The target is a bacterial DUF1874 domain-containing protein.

Target sequence: MTYLLNAFSLNMLAHFPVSLHIDAIPLETARELLTRPVIESAVGHAETAAIFSQLLGIPVPVQRRTVTLQSGDLAIIGQYRGPRLPEGATTLPADATIAWYRVTIL

Starting nanobody, numbered sequentially along the chain: QVQLVQSGGGLVQAGGSLRLSCAASVRISSLIIMGWYRQAPGKQRELVADILRSGYLDYADSGKGRFTISRDNAKNTVYLQMNRLKPEDTAVYYCHANYAFSSRVFAWGQGTQVTVSS

Predicted starting complex, target first:
């Protein structure tokens, strides 16, 4: 499964010890990867989902779900860096960034 | 509508190699993404490899280091070179492509059987 996520947590890992492969990727690469035919979104924060929708150019629903990554899964993660998002925000604040990552379980 | 025609595949002994081809009905330079998924009996369809319009290559860990995806724009074809094949690589391989972000218009090839005997 390919997931779109706004955060990574150790609670997403089923078994330990575990090895991960993490690549930082450009926004444009994340946009392109997210045109895959099989994508699951798990972005639980409304403002983050709206910002992701605008940046990626695809609909990103608000979806509060627990994700456990299995072998063979891929996570595309947008990590927000900046001040706390204002209530109702739909665009990235001028002093904020999003770093994009590709994560797999080895 | 993009049409994808697959070729290659077949039966090979473990340790062997195969090359899969996927020819598109449009210029592949205009496609956002092309690549392969595979499906073994009783399993879900899983990613194998993609090549992005930007040239970024994305490999699933199961084939990393053994599989190479490439494209030939002149032939409108994407290739998957599979080396050091294992019995667990046995599956139907499906080519896929997408050319639009907002419409999510994507295509699947007809499928190609790959069988790796021990």
């Amino acid at each position: 499964m390919t997931y779109l996520l706004n955060a990574f947590s150790l609670n997403m890992l089923a078994h330990f010890p575990v090895s991960l492969h993490i690549d930082a990727i450009p926004l444009e690469t994340a946009r392109e990867l997210l045109t895959r035919p099989v994508i699951e979104s798990a972005v639980g924060h409304a403002e983050t989902a709206a910002i992701f929708s605008q940046l990626l150019g695809i609909p990103v629903p608000v979806q509060r779900r627990t994700v456990t990554l299995q072998s063979g899964d891929l996570a595309i993660i947008g990590q927000y860096r900046g001040p706390r998002l204002p209530e109702g925000a739909t665009t990235l604040p001028a002093d904020a960034t999003i770093a994009w990552y590709r994560v797999t379980i080895l | 509508q993009v049409q994808l025609v697959q070729s290659g595949g077949g039966l090979v002994q473990a340790g062997g190699s195969l090359r899969l081809s996927c020819a598109a009905s449009v210029r592949i330079s205009s496609l956002i993404i092309m690549g392969w998924y595979r499906q073994a009996p009783g399993k879900q369809r899983e990613l194998v490899a993609d090549i992005l319009r930007s040239g970024y290559l994305d490999y699933a860990d199961s084939g990393k280091g053994r599989f190479t995806i490439s494209r030939d724009n002149a032939k409108n074809t994407v290739y998957l070179q599979m080396n050091r094949l294992k019995p667990e690589d046995t599956a139907v391989y499906y080519c896929h492509a997408n050319y639009a972000f907002s419409s999510r218009v994507f295509a699947w090839g007809q499928g190609t059987q790959v069988t790796v005997s021990s």

All structures and binding outcomes here are computed estimates, and none has been measured.

The first step is F106Q, in the binder's CDR3, where Phe106 rests against target Pro37. Predicted binding is stronger than for the starting design, so this variant becomes the template, the best design so far and the basis for further edits. Gln106 hydrogen-bonds to the backbone of target Thr35, while binder Arg53 and Tyr56 gain contacts and a few others lapse. An amide can satisfy exposed backbone as a phenyl ring cannot, which may contribute.

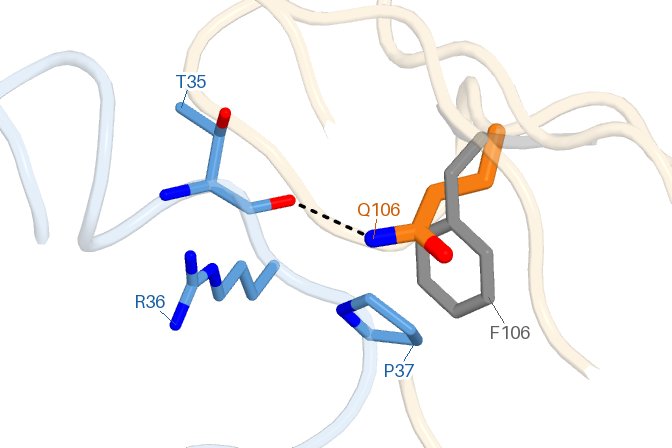
F106Q beside target Thr35, Arg36 and Pro37, with the old side chain gray, the new one orange and target residues blue. Each close-up shows one of several predicted models, with close polar atoms joined by dashes; the discussion ignores those that don't recur across predictions.

R53K/S54L changes CDR2, where Arg53 forms salt bridges with target Glu28 and Glu32, and Ser54 hydrogen-bonds to Glu32. The result is expected to be a poorer binder than the template. Leu54 lies against both glutamates, but Lys53 retains only a backbone hydrogen bond to Glu32, and binder Gln106 loses its hydrogen bond. The missing salt bridges are a plausible cost, though the two edits are not separated.

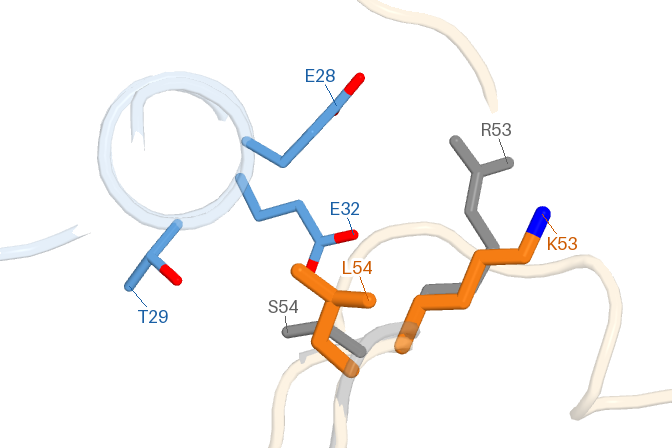
R53K/S54L with target Glu28, Thr29 and Glu32.

D50P replaces the CDR2 aspartate that pairs with target Arg36. Versus the template, this variant is predicted to be a far weaker binder. No reliable bound arrangement emerges. Proline removes the charge and also restricts the backbone, and either could be responsible.

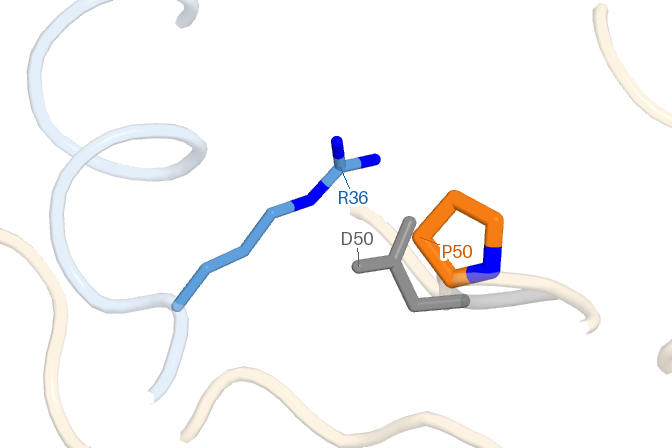
D50P, overlaid on the template's pose, near target Arg36.

The next step combines I33N/D50Y/L52R/Y56W. In CDR1, Ile33 only grazes the target; in CDR2, Asp50 pairs with target Arg36, Leu52 sits against Thr29, Glu32 and Leu33, and Tyr56 contacts Thr29 and Arg102. The predicted grip is greatly loosened. The model again cannot place the binder with confidence. Losing Asp50 is common to this step and the previous one, but any of the edits could share the blame.

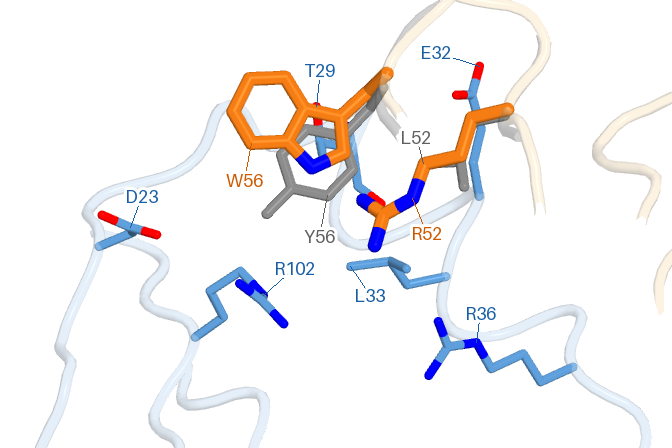
L52R and Y56W, overlaid on the template's pose, among target Asp23, Thr29, Glu32, Leu33, Arg36 and Arg102.

In I28V/S54L/Y99D/A100G, only Ser54 has a firm contact to give up, its hydrogen bonding to target Glu32. Ile28 in CDR1 and Tyr99 in CDR3 have no lasting contacts, and Ala100 just brushes target Thr35. Predicted binding is stronger than for the template, and all four edits are carried forward. Leu54 covers target Glu28 and Glu32 and keeps the backbone hydrogen bond, while binder Arg53 holds its salt bridge to Glu32 but loses the one to Glu28. Leucine may suit the nonpolar stems of these glutamates, although no single edit can be credited.

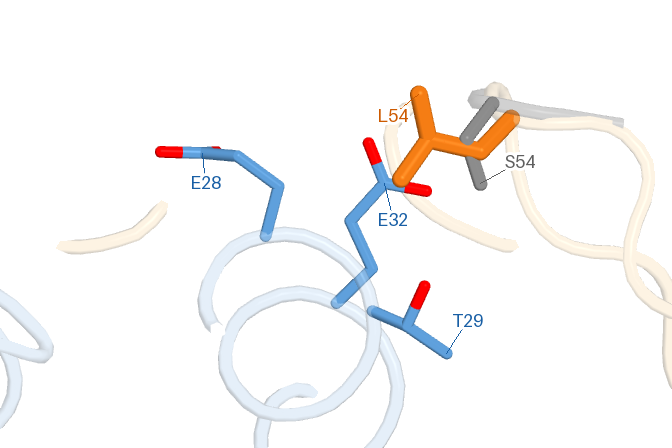
S54L against target Glu28, Thr29 and Glu32.

M34V alters a CDR1 residue that makes no sustained contact with the target. The variant is expected to be a better binder than the template, and it takes over that role. Val34 also stays clear of the target, and binder Tyr56 loses its contact with target Thr29. The contacts do not explain the gain; an effect on how the loop is supported is one possibility.

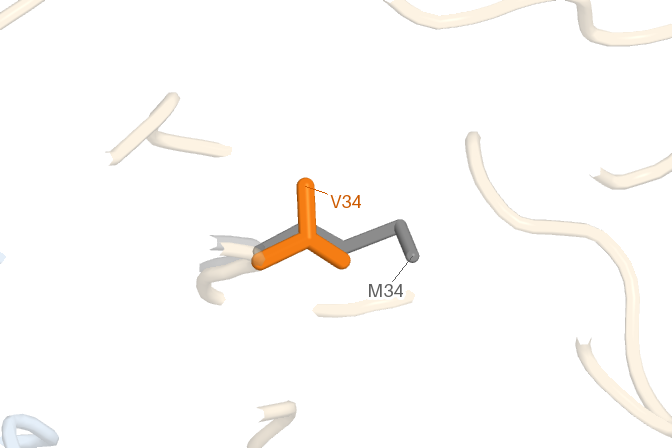
M34V, with no target residue near enough to be drawn.

Q106V returns to the CDR3 glutamine, which in the current template lies against target Pro37 without a steady hydrogen bond. The variant is computed to be much the weaker binder of the two. Val106 still touches Pro37, and binder Ile33 gains contact with target Arg36, so lost contacts do not account for the drop. Since glutamine outperforms both phenylalanine and valine, the site may prefer a flexible polar side chain.

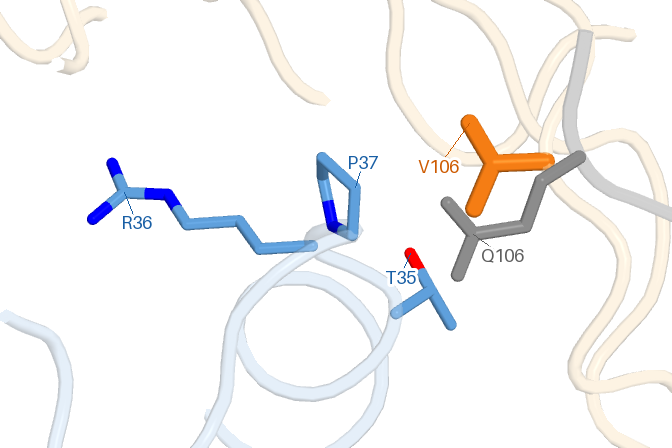
Q106V beside target Thr35, Arg36 and Pro37.

The binder is next altered by I32L, at a CDR1 isoleucine nestled against Glu32 and Thr35 of the target helix. Its hold on the target is predicted to slacken sharply. Leu32 keeps only the Glu32 contact, and binder Phe101 loses touch with both residues, although Gln106 regains its hydrogen bond. The two side chains are isomers, so shape is the likely cause: moving the branch outward may disturb the fit of Phe101.

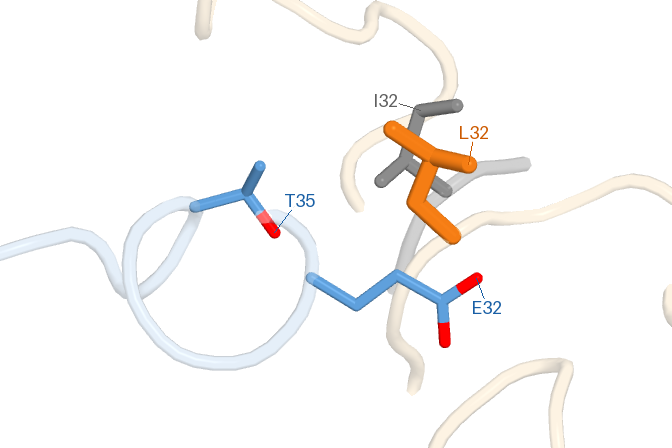
I32L next to target Glu32 and Thr35.

I32V/R53K shortens that same isoleucine and replaces the arginine that forms a salt bridge with target Glu32. Predicted binding falls below that of the template. Val32 preserves both of isoleucine's contacts, whereas Lys53 again keeps the backbone hydrogen bond without the salt bridge. Suspicion falls on lysine, which has arginine's charge but lacks its reach and its broad hydrogen-bonding head.

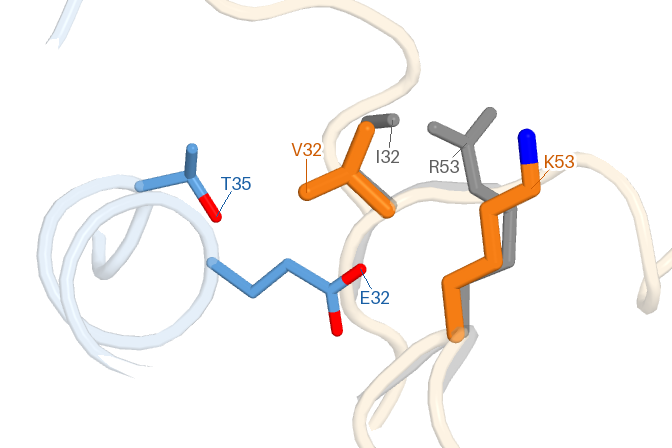
I32V/R53K with target Glu32 and Thr35.

I32L/D50G changes the isoleucine lying on target Glu32 and Thr35 together with the aspartate paired with target Arg36. This is expected to be a far poorer binder than the template. No dependable model of the complex results. I32L is already costly alone, so the share due to glycine is unclear, but every variant lacking Asp50 has now lost a well-defined pose.

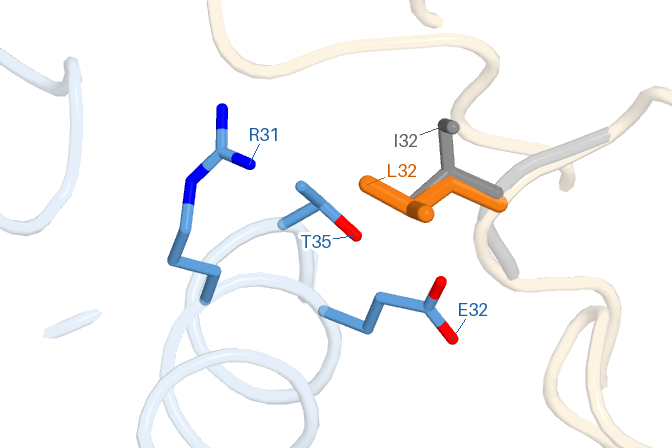
I32L, overlaid on the template's pose, near target Arg31, Glu32 and Thr35.

D58E lengthens a CDR2 aspartate that forms salt bridges with both Arg36 and Arg102 of the target. Compared with the template, the variant is predicted to be the weaker binder. Glu58 keeps the link to Arg102 and touches target Leu33, but lets go of Arg36. The extra methylene seems to carry the carboxylate past the point where it can serve both arginines.

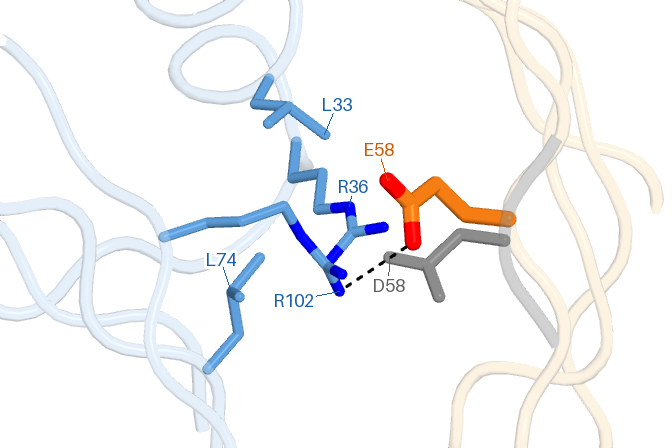
D58E among target Leu33, Arg36, Leu74 and Arg102.

F101P replaces the CDR3 ring that lies across target Arg31, Glu32 and Thr35. The modelled grip becomes much looser. Pro101 makes only glancing contact with Thr35, and the return of the hydrogen bond from binder Gln106 does not compensate. Proline is probably too small to cover this face of the helix, and it may also bend the loop.

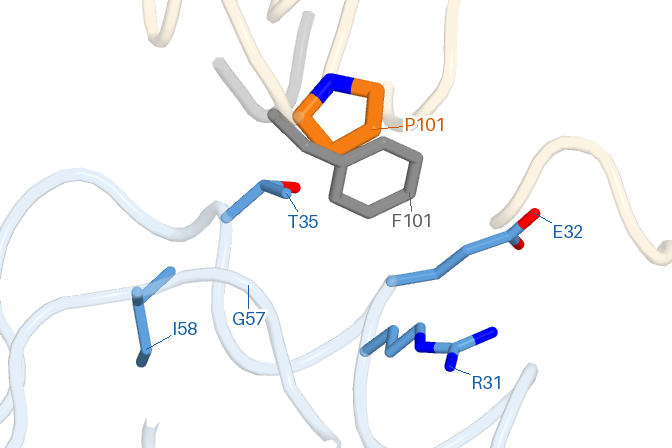
F101P with target Arg31, Glu32, Thr35, Gly57 and Ile58.

L54K puts a positive charge where leucine rests on target Glu28 and Glu32 and hydrogen-bonds through its backbone to the latter. Predicted binding strength is lower than for the template. Lys54 hardly reaches either glutamate, and neighboring Arg53 trades its backbone bond with Glu32 for a salt bridge to Glu28. Despite the acidic surroundings, close packing appears more valuable here than another charge.

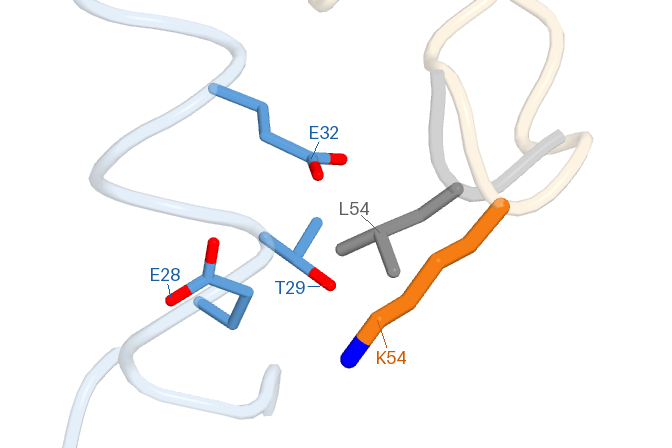
L54K near target Glu28, Thr29 and Glu32.

L54N exchanges the same leucine, with its two glutamate contacts, for a small amide. The variant is expected to be a much poorer binder than the template. Asn54 hydrogen-bonds to target Thr29 but gives up the packing and the backbone bond to Glu32. One exposed hydrogen bond, competing with water, is presumably a poor substitute.

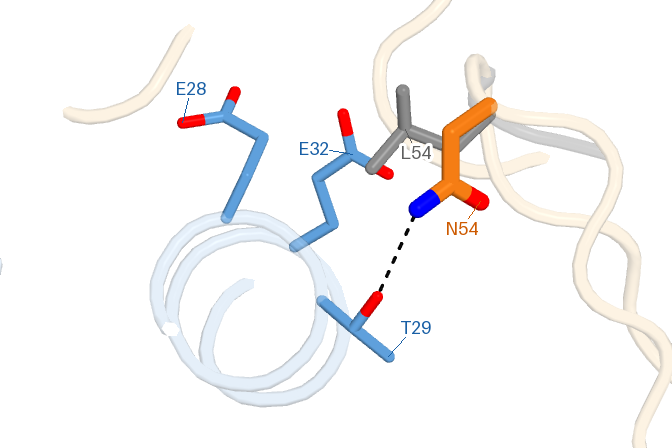
L54N near target Glu28, Thr29 and Glu32.

I32V/V105T trims the isoleucine on target Glu32 and Thr35 and adds a hydroxyl at a CDR3 position with no stable target contact. This variant is computed to be the stronger binder, and it becomes the template. Val32 keeps both contacts, Thr105 stays off the interface, and binder Tyr56 gains a hydrogen bond to target Asp23. Which edit helps is unresolved, but valine, branched near the backbone like isoleucine, is accommodated. That strengthens the case against lysine in I32V/R53K.

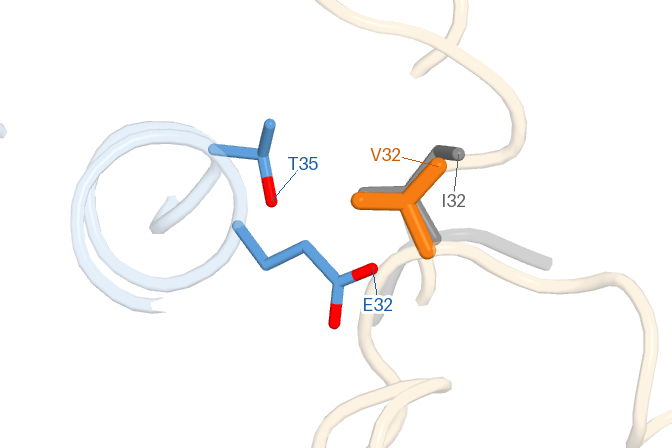
I32V against target Glu32 and Thr35.

L52I/G100F reshapes the CDR2 leucine lying on target Glu32 and Leu33 and enlarges the CDR3 glycine that skims Thr35. The grip is predicted to loosen considerably. Ile52 adds contact with target Thr29, and Phe100 meets target Thr35 and Ile58. However, binder Tyr56 loses its hydrogen bond to target Arg102, and Phe101 leaves Glu32. The new contacts may come at the expense of better ones, though neither edit is tested alone.

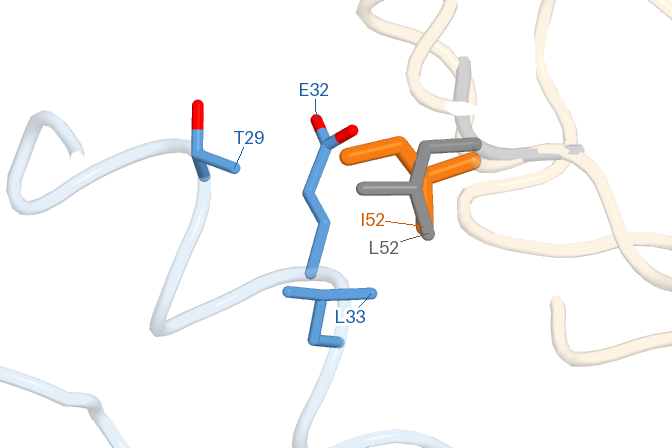
L52I among target Thr29, Glu32 and Leu33.

The best design overall carries I28V/I32V/M34V/S54L/Y99D/A100G/V105T/F106Q. It has a confidently modelled interface and is predicted to bind far more strongly than the starting nanobody.

Final sequence: QVQLVQSGGGLVQAGGSLRLSCAASVRVSSLVIVGWYRQAPGKQRELVADILRLGYLDYADSGKGRFTISRDNAKNTVYLQMNRLKPEDTAVYYCHANDGFSSRTQAWGQGTQVTVSS

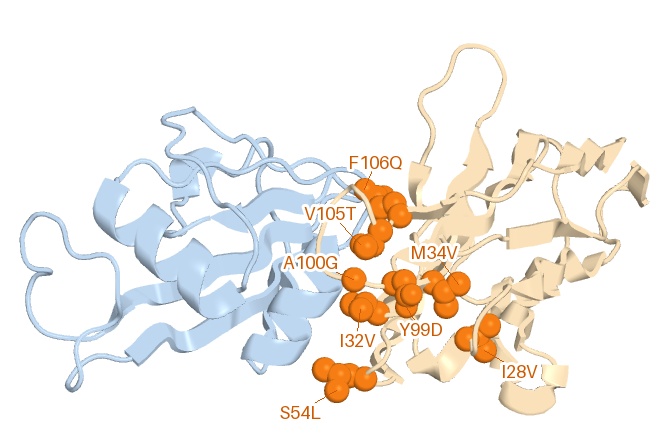
The final complex, with the target pale blue, the binder pale orange and side chains that differ from the start as orange spheres.

The predictions favor a binder that combines well-placed charges with a close fit along the target helix from Glu28 to Thr35. Target Arg36 and Arg102 call for acidic partners, supplied by binder Asp50 and Asp58, with the shorter aspartate preferred at 58. Binder Tyr56 adds hydrogen bonds to target Asp23 and Arg102. Target Glu32 appears best served by arginine at binder position 53, though lysine is only tested alongside other edits.

On the helix, the favored binder residues are valine or isoleucine at 32, leucine at 54 and the broad ring of Phe101, accompanied by Leu52 and a hydrogen bond from Asn98 to the target's Thr35 backbone. Around target Pro37, glutamine is preferred at 106, alongside binder Tyr37, His96 and Trp108, which are never varied.

The predictions argue against removing the binder's Asp50, and against leucine at 32, lysine or asparagine at 54, proline at 101, valine at 106, and isoleucine at 52 combined with phenylalanine at 100. For this target, neither a conservative substitution nor an added contact is reliably favorable when it disturbs the existing fit.